The target is a nucleoside deaminase from Cytophagales: MDRHEEFMNRCRELAGQAAQTGNTPVGAVVVRDGVIIGEGQEATHPGNDITCHAEVEAIRDAVRRLGGMKLSDCILYTTHEPCILCSYVIRHHRFGLIVFEIAVPSVGGLTSPYPILTATDIPVWGPPPLVIQLKRG

The starting binder is a nanobody, numbered sequentially along its chain: EVQLVESGGGLVQAGGSLRLFCAASGFTPSFPIDAWLRQAPGKRREWVALIDSGGSTLYADSVKDRFTISRDNAKNTVSLQMNSLKPEDTAIYFCARHARGEGWLWGQGTQVTVSS

Co-folded model of the target and the binder:
């Protein structure tokens, strides 16, 4: 089984769980050395916390498990293109690779007018990750 | 200091094949992720293929089933076998290797030109 497809399938499962609780169907996982070390699903509701995006939740879980802030050797898989908020968080954690399926051209960090996910002119963020869109086939 | 050097580029007729190689020199860290990207004239750099340390691969739709990324851990190289080449594959091809603890390292690129 393709390990990348395995991780993306897990993101899709988490997205389904988010939908069942009245949230946007977005799911994300953080992977290091072929192992999921953080998982997240959109969780704005019921707590009314707009920062509880799937990517942010997965990163929070990974940071808790690793005990550190630097995720440079990790891959983030997510069902949707990270938005402005999630892109900011991704850049501060220094991720190496971002893999997503569904573009979000209104506010996405790659395909929108606000390409902060790949910006090179903010020195505190260091080099950007590689960003890959996978199309379902 | 680790340096990446690409080789194997050149001019080839449509339908032909080329094999690109990327060698790391100097003291080398582990590379959990390797990739090939390309940049055609007037276009943005795009990813082509990726391989992780466990051998799992991803390919851009435009090259799937024609290109094969592989790594040789004994020689510390990553390669890209390019078959059934099309004029649209004409680009500078870049090797990128994610060095554990250091981030992405980039080669200077090798030109591939596919004539019709």
């Amino acid at each position: 089984m393709d390990r990348h497809e395995e991780f993306m399938n897990r993101c899709r499962e988490l997205a389904g769980q988010a939908a069942q609780t009245g949230n946007t169907p977005v799911g994300a996982v953080v992977v290091r050395d072929g192992v999921i070390i953080g998982e997240g699903q959109e969780a704005t509701h019921p707590g009314n916390d707009i920062t509880c995006h799937a990517e942010v939740e997965a990163i929070r879980d990974a940071v808790r498990r690793l005990g550190g802030m630097k995720l440079s050797d990790c891959i983030l898989y997510t069902t949707h293109e990270p938005c402005i908020l999630c892109s900011y968080v991704i850049r501060h954690h220094r991720f190496g690779l971002i893999v997503f399926e569904i573009a979000v051209p209104s506010v996405g960090g790659l395909t929108s007018p606000y390409p902060i996910l790949t910006a090179t002119d903010i020195p505190v963020w260091g080099p950007p990750p590689l960003v890959i869109q996978l199309k379902r086939g | 200091e680790v340096q990446l050097v690409e080789s194997g580029g050149g001019l080839v007729q449509a339908g032909g094949s080329l094999r690109l190689f990327c060698a790391a020199s100097g003291f080398t860290p582990s590379f959990p992720i390797d990739a090939w990207l390309r940049q055609a004239p007037g276009k943005r750099r795009e990813w082509v293929a990726l391989i992780d340390s466990g051998g799992s691969t991803l390919y851009a739709d435009s090259v799937k089933d024609r290109f094969t990324i592989s790594r040789d851990n004994a020689k510390n190289t990553v390669s890209l076998q390019m078959n059934s080449l099309k004029p649209e594959d004409t680009a500078i091809y870049f090797c990128a290797r994610h060095a554990r603890g250091e981030g992405w390292l980039w080669g200077q690129g090798t030109q591939v030109t596919v004539s019709s």

All structures and binding effects here are computed, and none has been measured.

Problem: What does I33V/L50F/S56G/L58V do to the starting baseline? In the binder, CDR1's Ile33 rests on target Ile75 and Leu97. In CDR2, Leu50 meets target Leu97, Ser56 grazes target residues 2–4, and Leu58 contacts target His4 and Leu134.

Solution: The variant comes out behind in the prediction. Phe50 and Val58 reach target Ile132, but Val58 leaves target His4 and Val33 only brushes its partners. The shorter side chains may give up more packing than the variant gains.

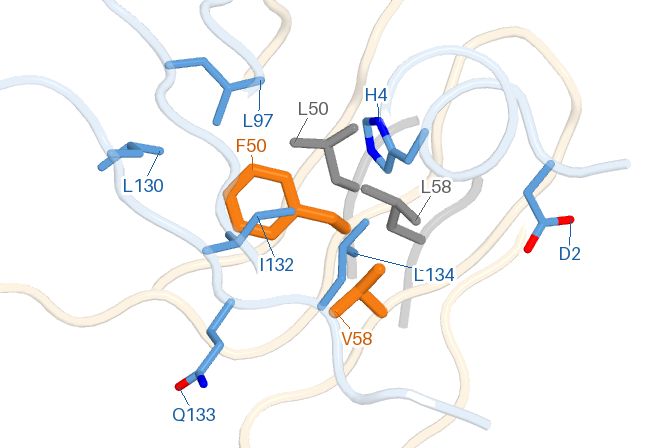
L50F and L58V appear near Leu97, Ile132 and Leu134, with old side chains gray, new ones orange and target residues blue. In every panel, a dashed line is a polar contact in that particular model; the text follows the consensus of the predictions, so the two can differ.

Problem: Binder Leu50 sits against target Leu97. How does L50Y fare?

Solution: Predicted affinity is much lower. No reliable binding arrangement emerges, so contacts cannot explain the loss, though a bulky ring may fit poorly here.

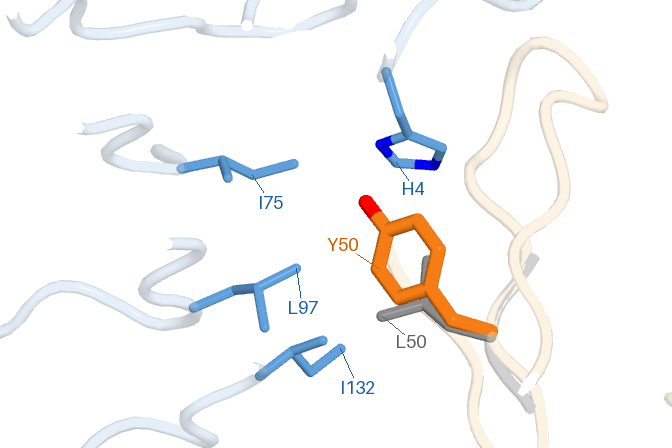
L50Y is shown with target Leu97 and Ile132.

Problem: What about A35L/D52Y/S56R/G101E? Binder Ala35, Asp52 and Ser56 make only glancing contacts, while the backbone of CDR3's Gly101 hydrogen-bonds to target Asp73.

Solution: These mutations are predicted to destabilize the complex greatly. Tyr52 and Arg56 reach target Asp33 and Gly34, and Glu101 pairs with target Lys70. However, the binder shifts, Ile33 and Leu50 lose target Leu97, and Arg56 sits near the like-charged target Arg3. Lost hydrophobic packing and repulsion may both contribute.

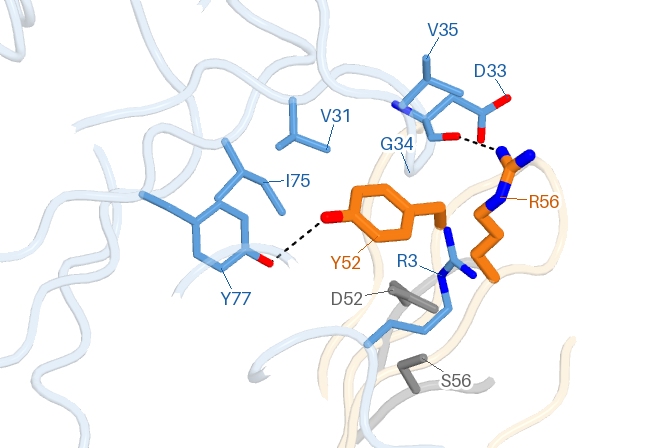
D52Y and S56R appear with target Arg3, Asp33, Gly34 and Ile75.

Problem: CDR2's Asp52 only grazes target His4. What happens when D52N removes its charge?

Solution: The variant falls far behind in the prediction. The complex cannot be modelled with confidence, leaving the cause open. Since asparagine is similar in size, the carboxylate itself may matter.

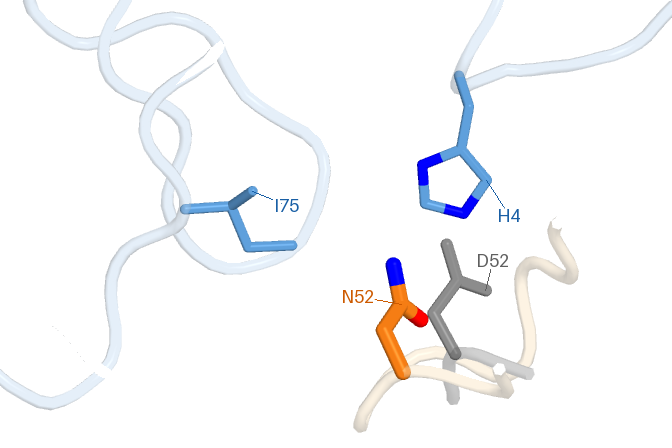
D52N is drawn with target His4 and Ile75.

Problem: How does S56T/T57Q/R100H/G101W compare? Binder Ser56 and Thr57 skim the target's N-terminus. In CDR3, Arg100 forms a salt bridge with target Asp33, and Gly101 bonds to target Asp73.

Solution: Predicted affinity is lower. The binder moves, placing Thr56 on target Arg3 and His4, His100 on target Asp73, and Trp101 on target Lys70 and Arg94. This packing may not repay the loss of two polar CDR3 links.

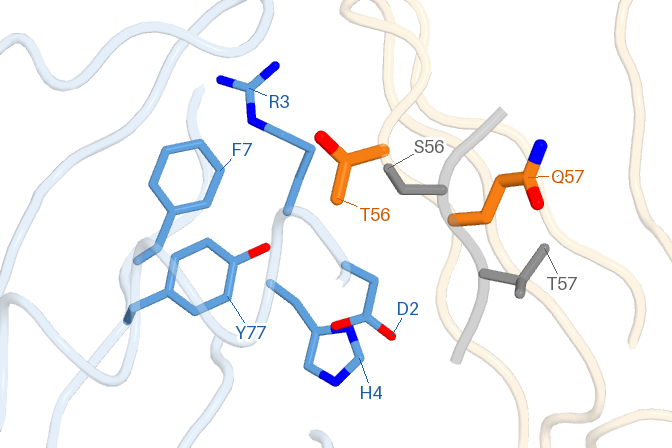
S56T and T57Q appear beside target Asp2, Arg3 and His4.

Problem: S30D/P32I/G54F/E102R spans all three CDRs, changing residues with no lasting target contact. What follows?

Solution: The variant comes out ahead in the prediction and becomes the baseline. Ile32 meets target Asp73, and Phe54 lies across target Arg3, Asp33 and Gly34, while Asp30 and Arg102 remain unengaged. The newly covered surface plausibly outweighs some packing lost at target Ile75 and Leu130, though no single mutation can take the credit.

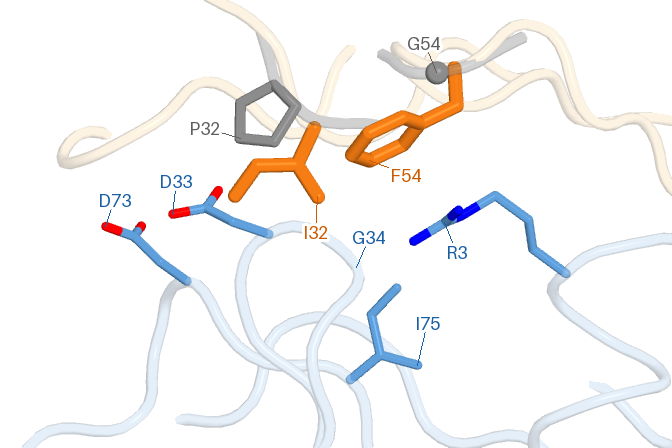
G54F and P32I are shown with target Arg3, Asp33, Gly34 and Asp73.

Problem: Binder Ile33 now rests on target Leu97, and Leu58 on target His4 and Leu134. What does I33F/L58I do?

Solution: The pair is predicted to stabilize the complex and joins the baseline. Phe33 spans target Ile75 and Leu97, Ile58 keeps only target His4, and Leu50 gains target Ile132. The ring may fill this hydrophobic strand surface better, but its effect cannot be separated from that of Ile58.

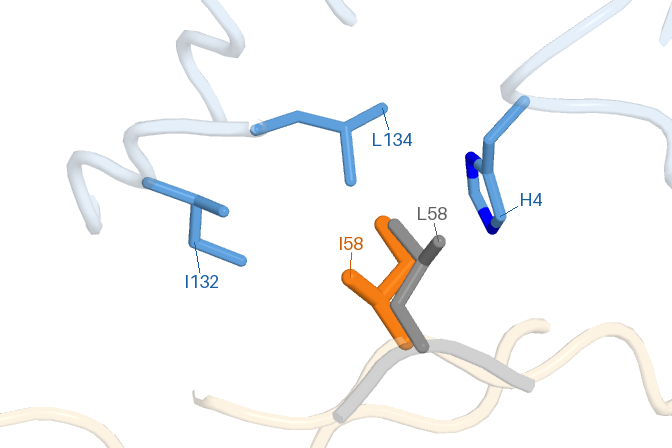
L58I appears with target His4, Ile132 and Leu134.

Problem: Binder Asp52 still just brushes target His4. What if D52G removes the side chain?

Solution: Predicted affinity drops sharply. Gly52 makes no persistent contact, but losing so faint a touch hardly explains the result. Aspartate may help shape CDR2 or provide favorable electrostatics.

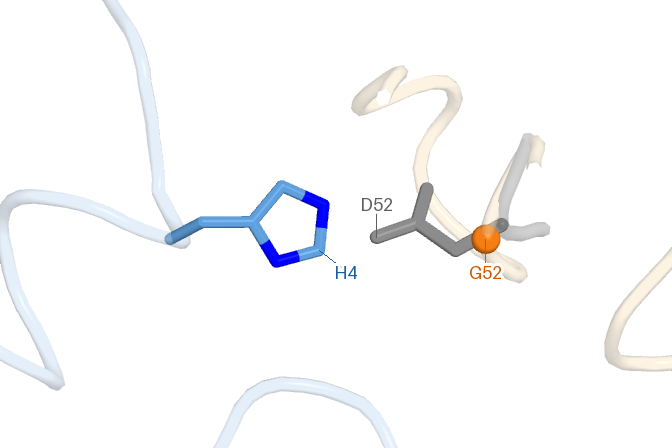
D52G is shown beside target His4.

Problem: Where does I58V/A99S land? Binder Ile58 leans on target His4, and CDR3's Ala99 skims target Asp73.

Solution: It lands well behind in the prediction. Val58 adds target Ile132, and Ser99 stays peripheral. Binder Arg100 now meets target Asp73 and approaches target Arg32, where repulsion is possible, but the contacts do not clearly account for so large a loss.

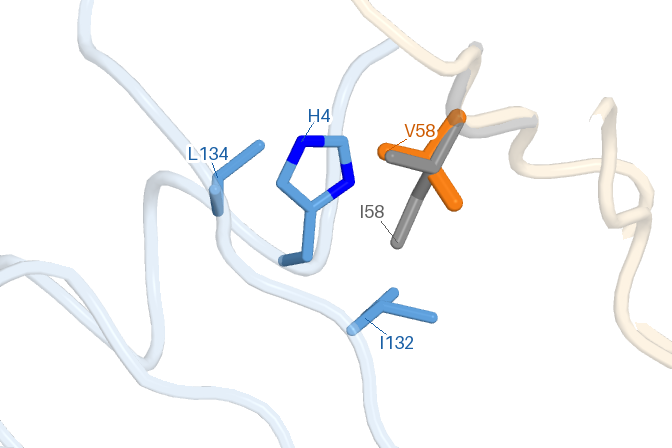
I58V is drawn with target His4, Ile132 and Leu134.

Problem: Binder Arg100 pairs with target Asp33. How does R100K, which keeps the charge, compare?

Solution: The mutation is predicted to destabilize the complex. Lys100 loses the salt bridge and merely grazes target Asp73. Arginine's longer reach and forked tip probably suit the geometry better.

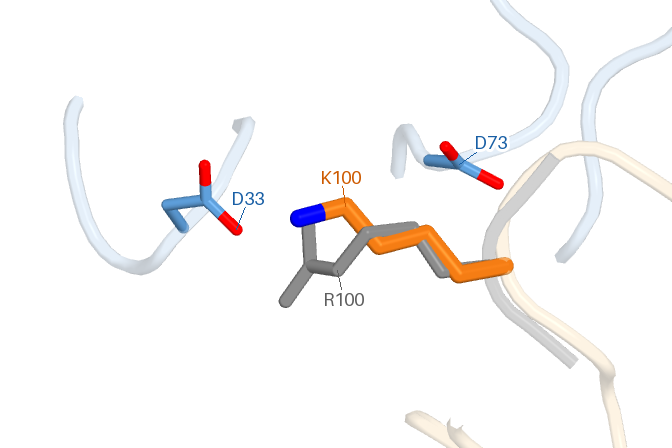
R100K appears with target Asp33 and Asp73.

Problem: What comes of L50F/D52E/T57I/I58R, all in CDR2? Leu50 contacts target Leu97 and Ile132, while Ile58 rests on target His4, which Asp52 and Thr57 touch lightly.

Solution: Predicted affinity is far lower. Phe50 adds target Leu130, Glu52 settles against target His4, and Arg58 forms a salt bridge with target Asp2, while Ile57 disengages. These contacts leave the loss unexplained, though replacing Asp52 is a likely contributor given its single mutations.

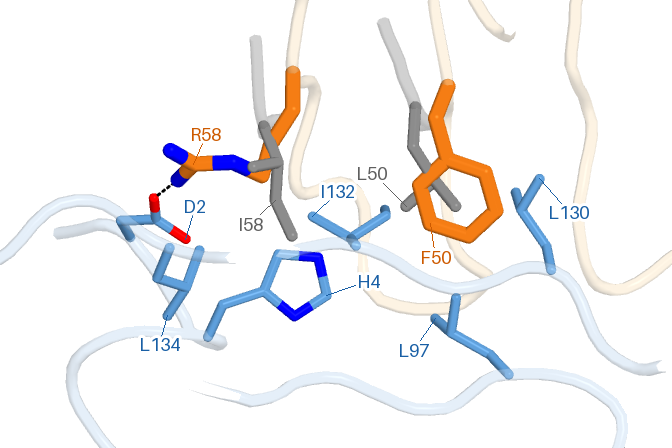
L50F and I58R are shown with target Asp2, His4, Leu97 and Leu130.

Problem: Binder Ser56 now lies against target Arg3, and Gly101 bonds to target Asp73. What is the effect of S56Q/G101Y?

Solution: The pair is predicted to destabilize the complex substantially. Gln56 keeps target Arg3, but Tyr101 loses the backbone hydrogen bond and finds no partner. Glycine may allow a loop shape that other residues resist.

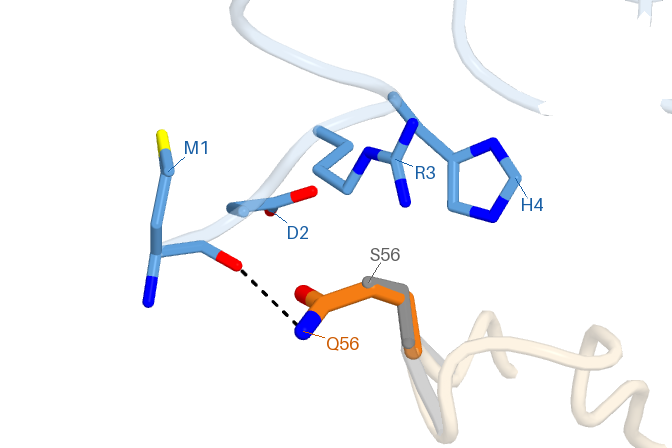
S56Q appears beside target Asp2, Arg3 and His4.

Problem: CDR1's Asp34 has no consistent contact with the target. What does D34S do?

Solution: Predicted affinity is higher, and Ser34 enters the baseline. It has no regular partner either, so contacts offer no explanation. Removing a charge beside binder Phe33 might help the loop settle.

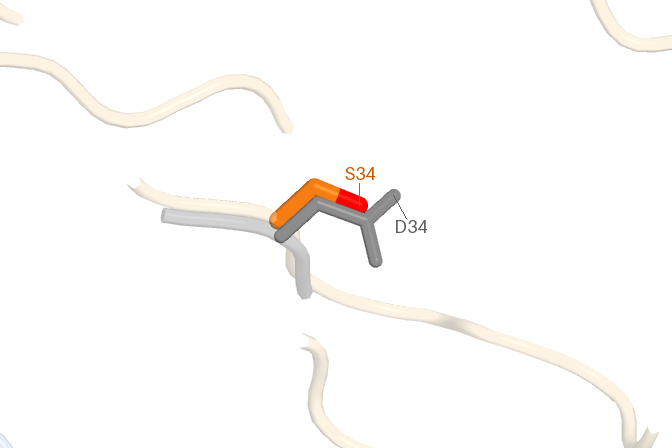
D34S is shown with no target residue near enough to draw.

Problem: How does I32M/D52S/T57I/W104F fare? Binder Ile32 meets target Asp73, while Asp52 and Thr57 brush target His4. CDR3's Trp104 covers target Leu130 and hydrogen-bonds to the backbone of target Gly96.

Solution: It comes out far behind in the prediction. Met32 adds target Asp33 and Phe104 keeps target Leu130, but the hydrogen bond disappears with tryptophan's ring NH. Framework Leu37 also leaves target Leu130. These losses and the removal of Asp52 could all contribute.

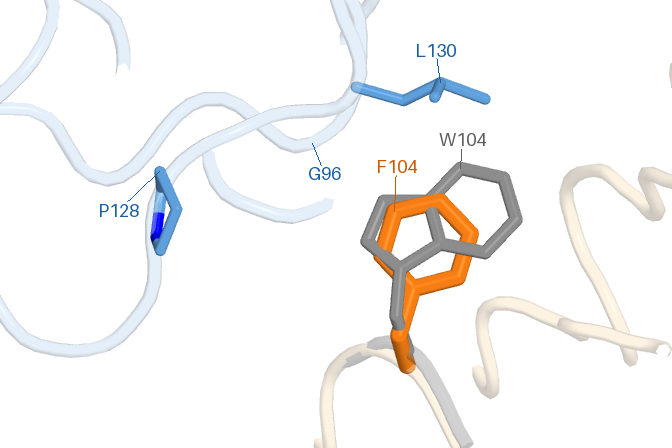
W104F is drawn with target Gly96, Pro128 and Leu130.

Problem: R100L puts a hydrophobic residue where binder Arg100 pairs with target Asp33. What results?

Solution: Predicted affinity falls. Leu100 rests against target Asp73 but cannot form a salt bridge. As with lysine and histidine, losing the link to target Asp33 is the likely cost.

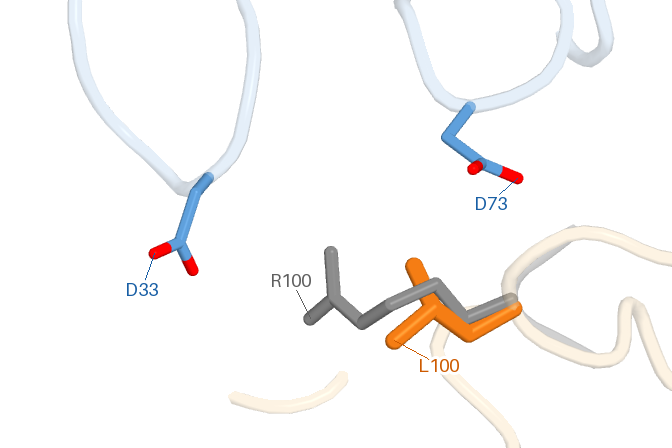
R100L appears with target Asp33 and Asp73.

Problem: Binder Ser56 touches target Arg3. What happens with S56D?

Solution: Predicted affinity is essentially unchanged, and the baseline keeps serine. Asp56 gains a salt bridge to target Arg3 and a hydrogen bond to its backbone. The cost of pulling water away from the charges may cancel the benefit.

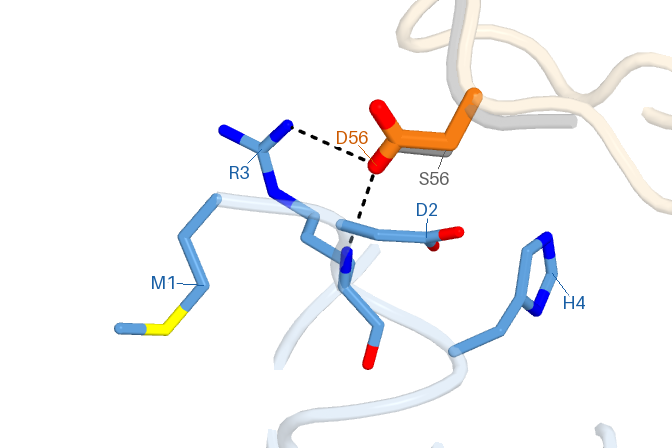
S56D is shown near target Asp2, Arg3 and His4.

Problem: What does L50Y/G101S do? Binder Leu50 sits on target Leu97 and Ile132, and Gly101 bonds to target Asp73.

Solution: The variant is predicted to destabilize the complex severely. Tyr50 adds target His4, but Ser101 and His98 lose target Asp73, and framework Leu37 and Asp61 lose target Leu130 and Lys135. Tyrosine may crowd the interface while serine reshapes CDR3.

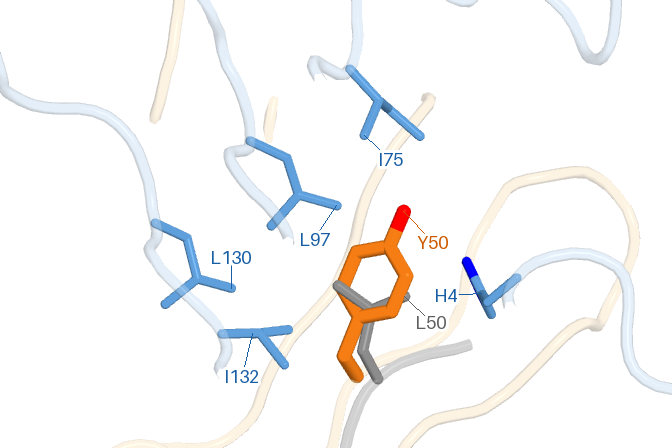
L50Y appears among target His4, Leu97, Leu130 and Ile132.

Problem: With binder Ile58 on target His4 and Gly101 bonded to target Asp73, how does I58V/G101S compare?

Solution: It comes out behind in the prediction. Val58 adds target Leu134, and Arg100 gains a salt bridge to target Asp73, but Ser101 and His98 again lose that residue. A disturbed CDR3 is plausible, although every variant carrying Val58 also trails.

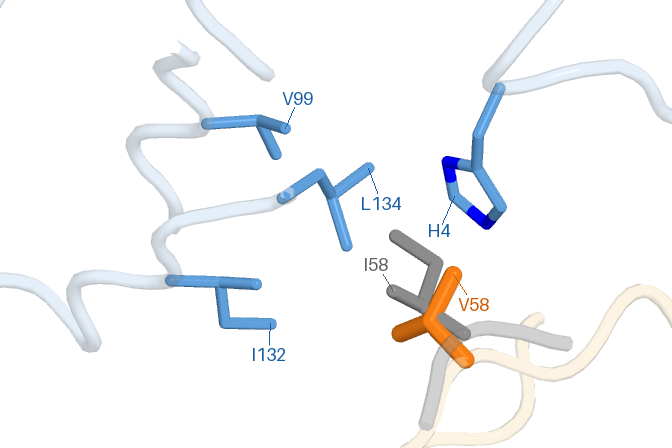
I58V is shown with target His4, Val99, Ile132 and Leu134.

The best design carries S30D/P32I/I33F/D34S/G54F/L58I/E102R, with a confidently modelled interface and much higher predicted affinity than the start: EVQLVESGGGLVQAGGSLRLFCAASGFTPDFIFSAWLRQAPGKRREWVALIDSFGSTIYADSVKDRFTISRDNAKNTVSLQMNSLKPEDTAIYFCARHARGRGWLWGQGTQVTVSS

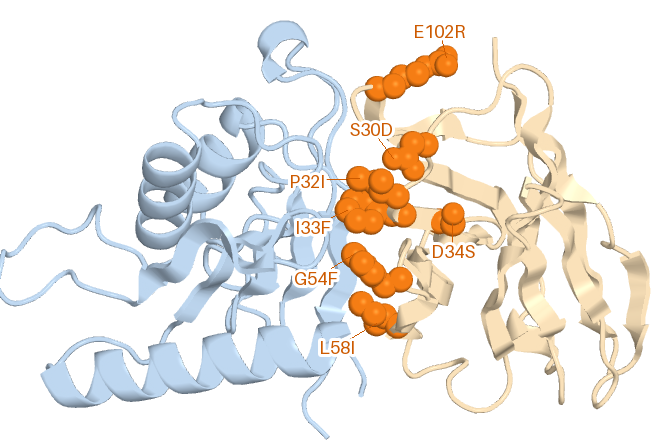
The whole complex shows the target in pale blue and the binder in pale orange, with mutated side chains as orange spheres.

The predictions favor a binder that covers the target's hydrophobic strands with well-sized nonpolar side chains. Phe33 and Leu50 share target Leu97 and extend to target Ile75 and Ile132 respectively, while framework Leu37 and Trp47 cover target Leu130 and Ile132. Around that core, the favored combinations put an aromatic Phe54 over target Arg3, Asp33 and Gly34, Ile32 against target Asp73, and Ile58 against target His4.

In CDR3, they favor precise polar links: Arg100 to target Asp33, the Gly101 backbone to target Asp73, and His98 and Trp104 to the target backbone at Ser72 and Gly96. They also prefer aspartate at binder position 52 and serine over aspartate at 34, although neither makes substantial contact.

The clearest things to avoid in the binder are replacing Asp52 or Arg100 and putting tyrosine at 50. Phenylalanine at 50, valine at 58 and replacements of Gly101 also look unfavorable, though they appear only alongside other mutations. In these predictions, extra contacts, even salt bridges, are a poor trade for the polar links that CDR3 already makes.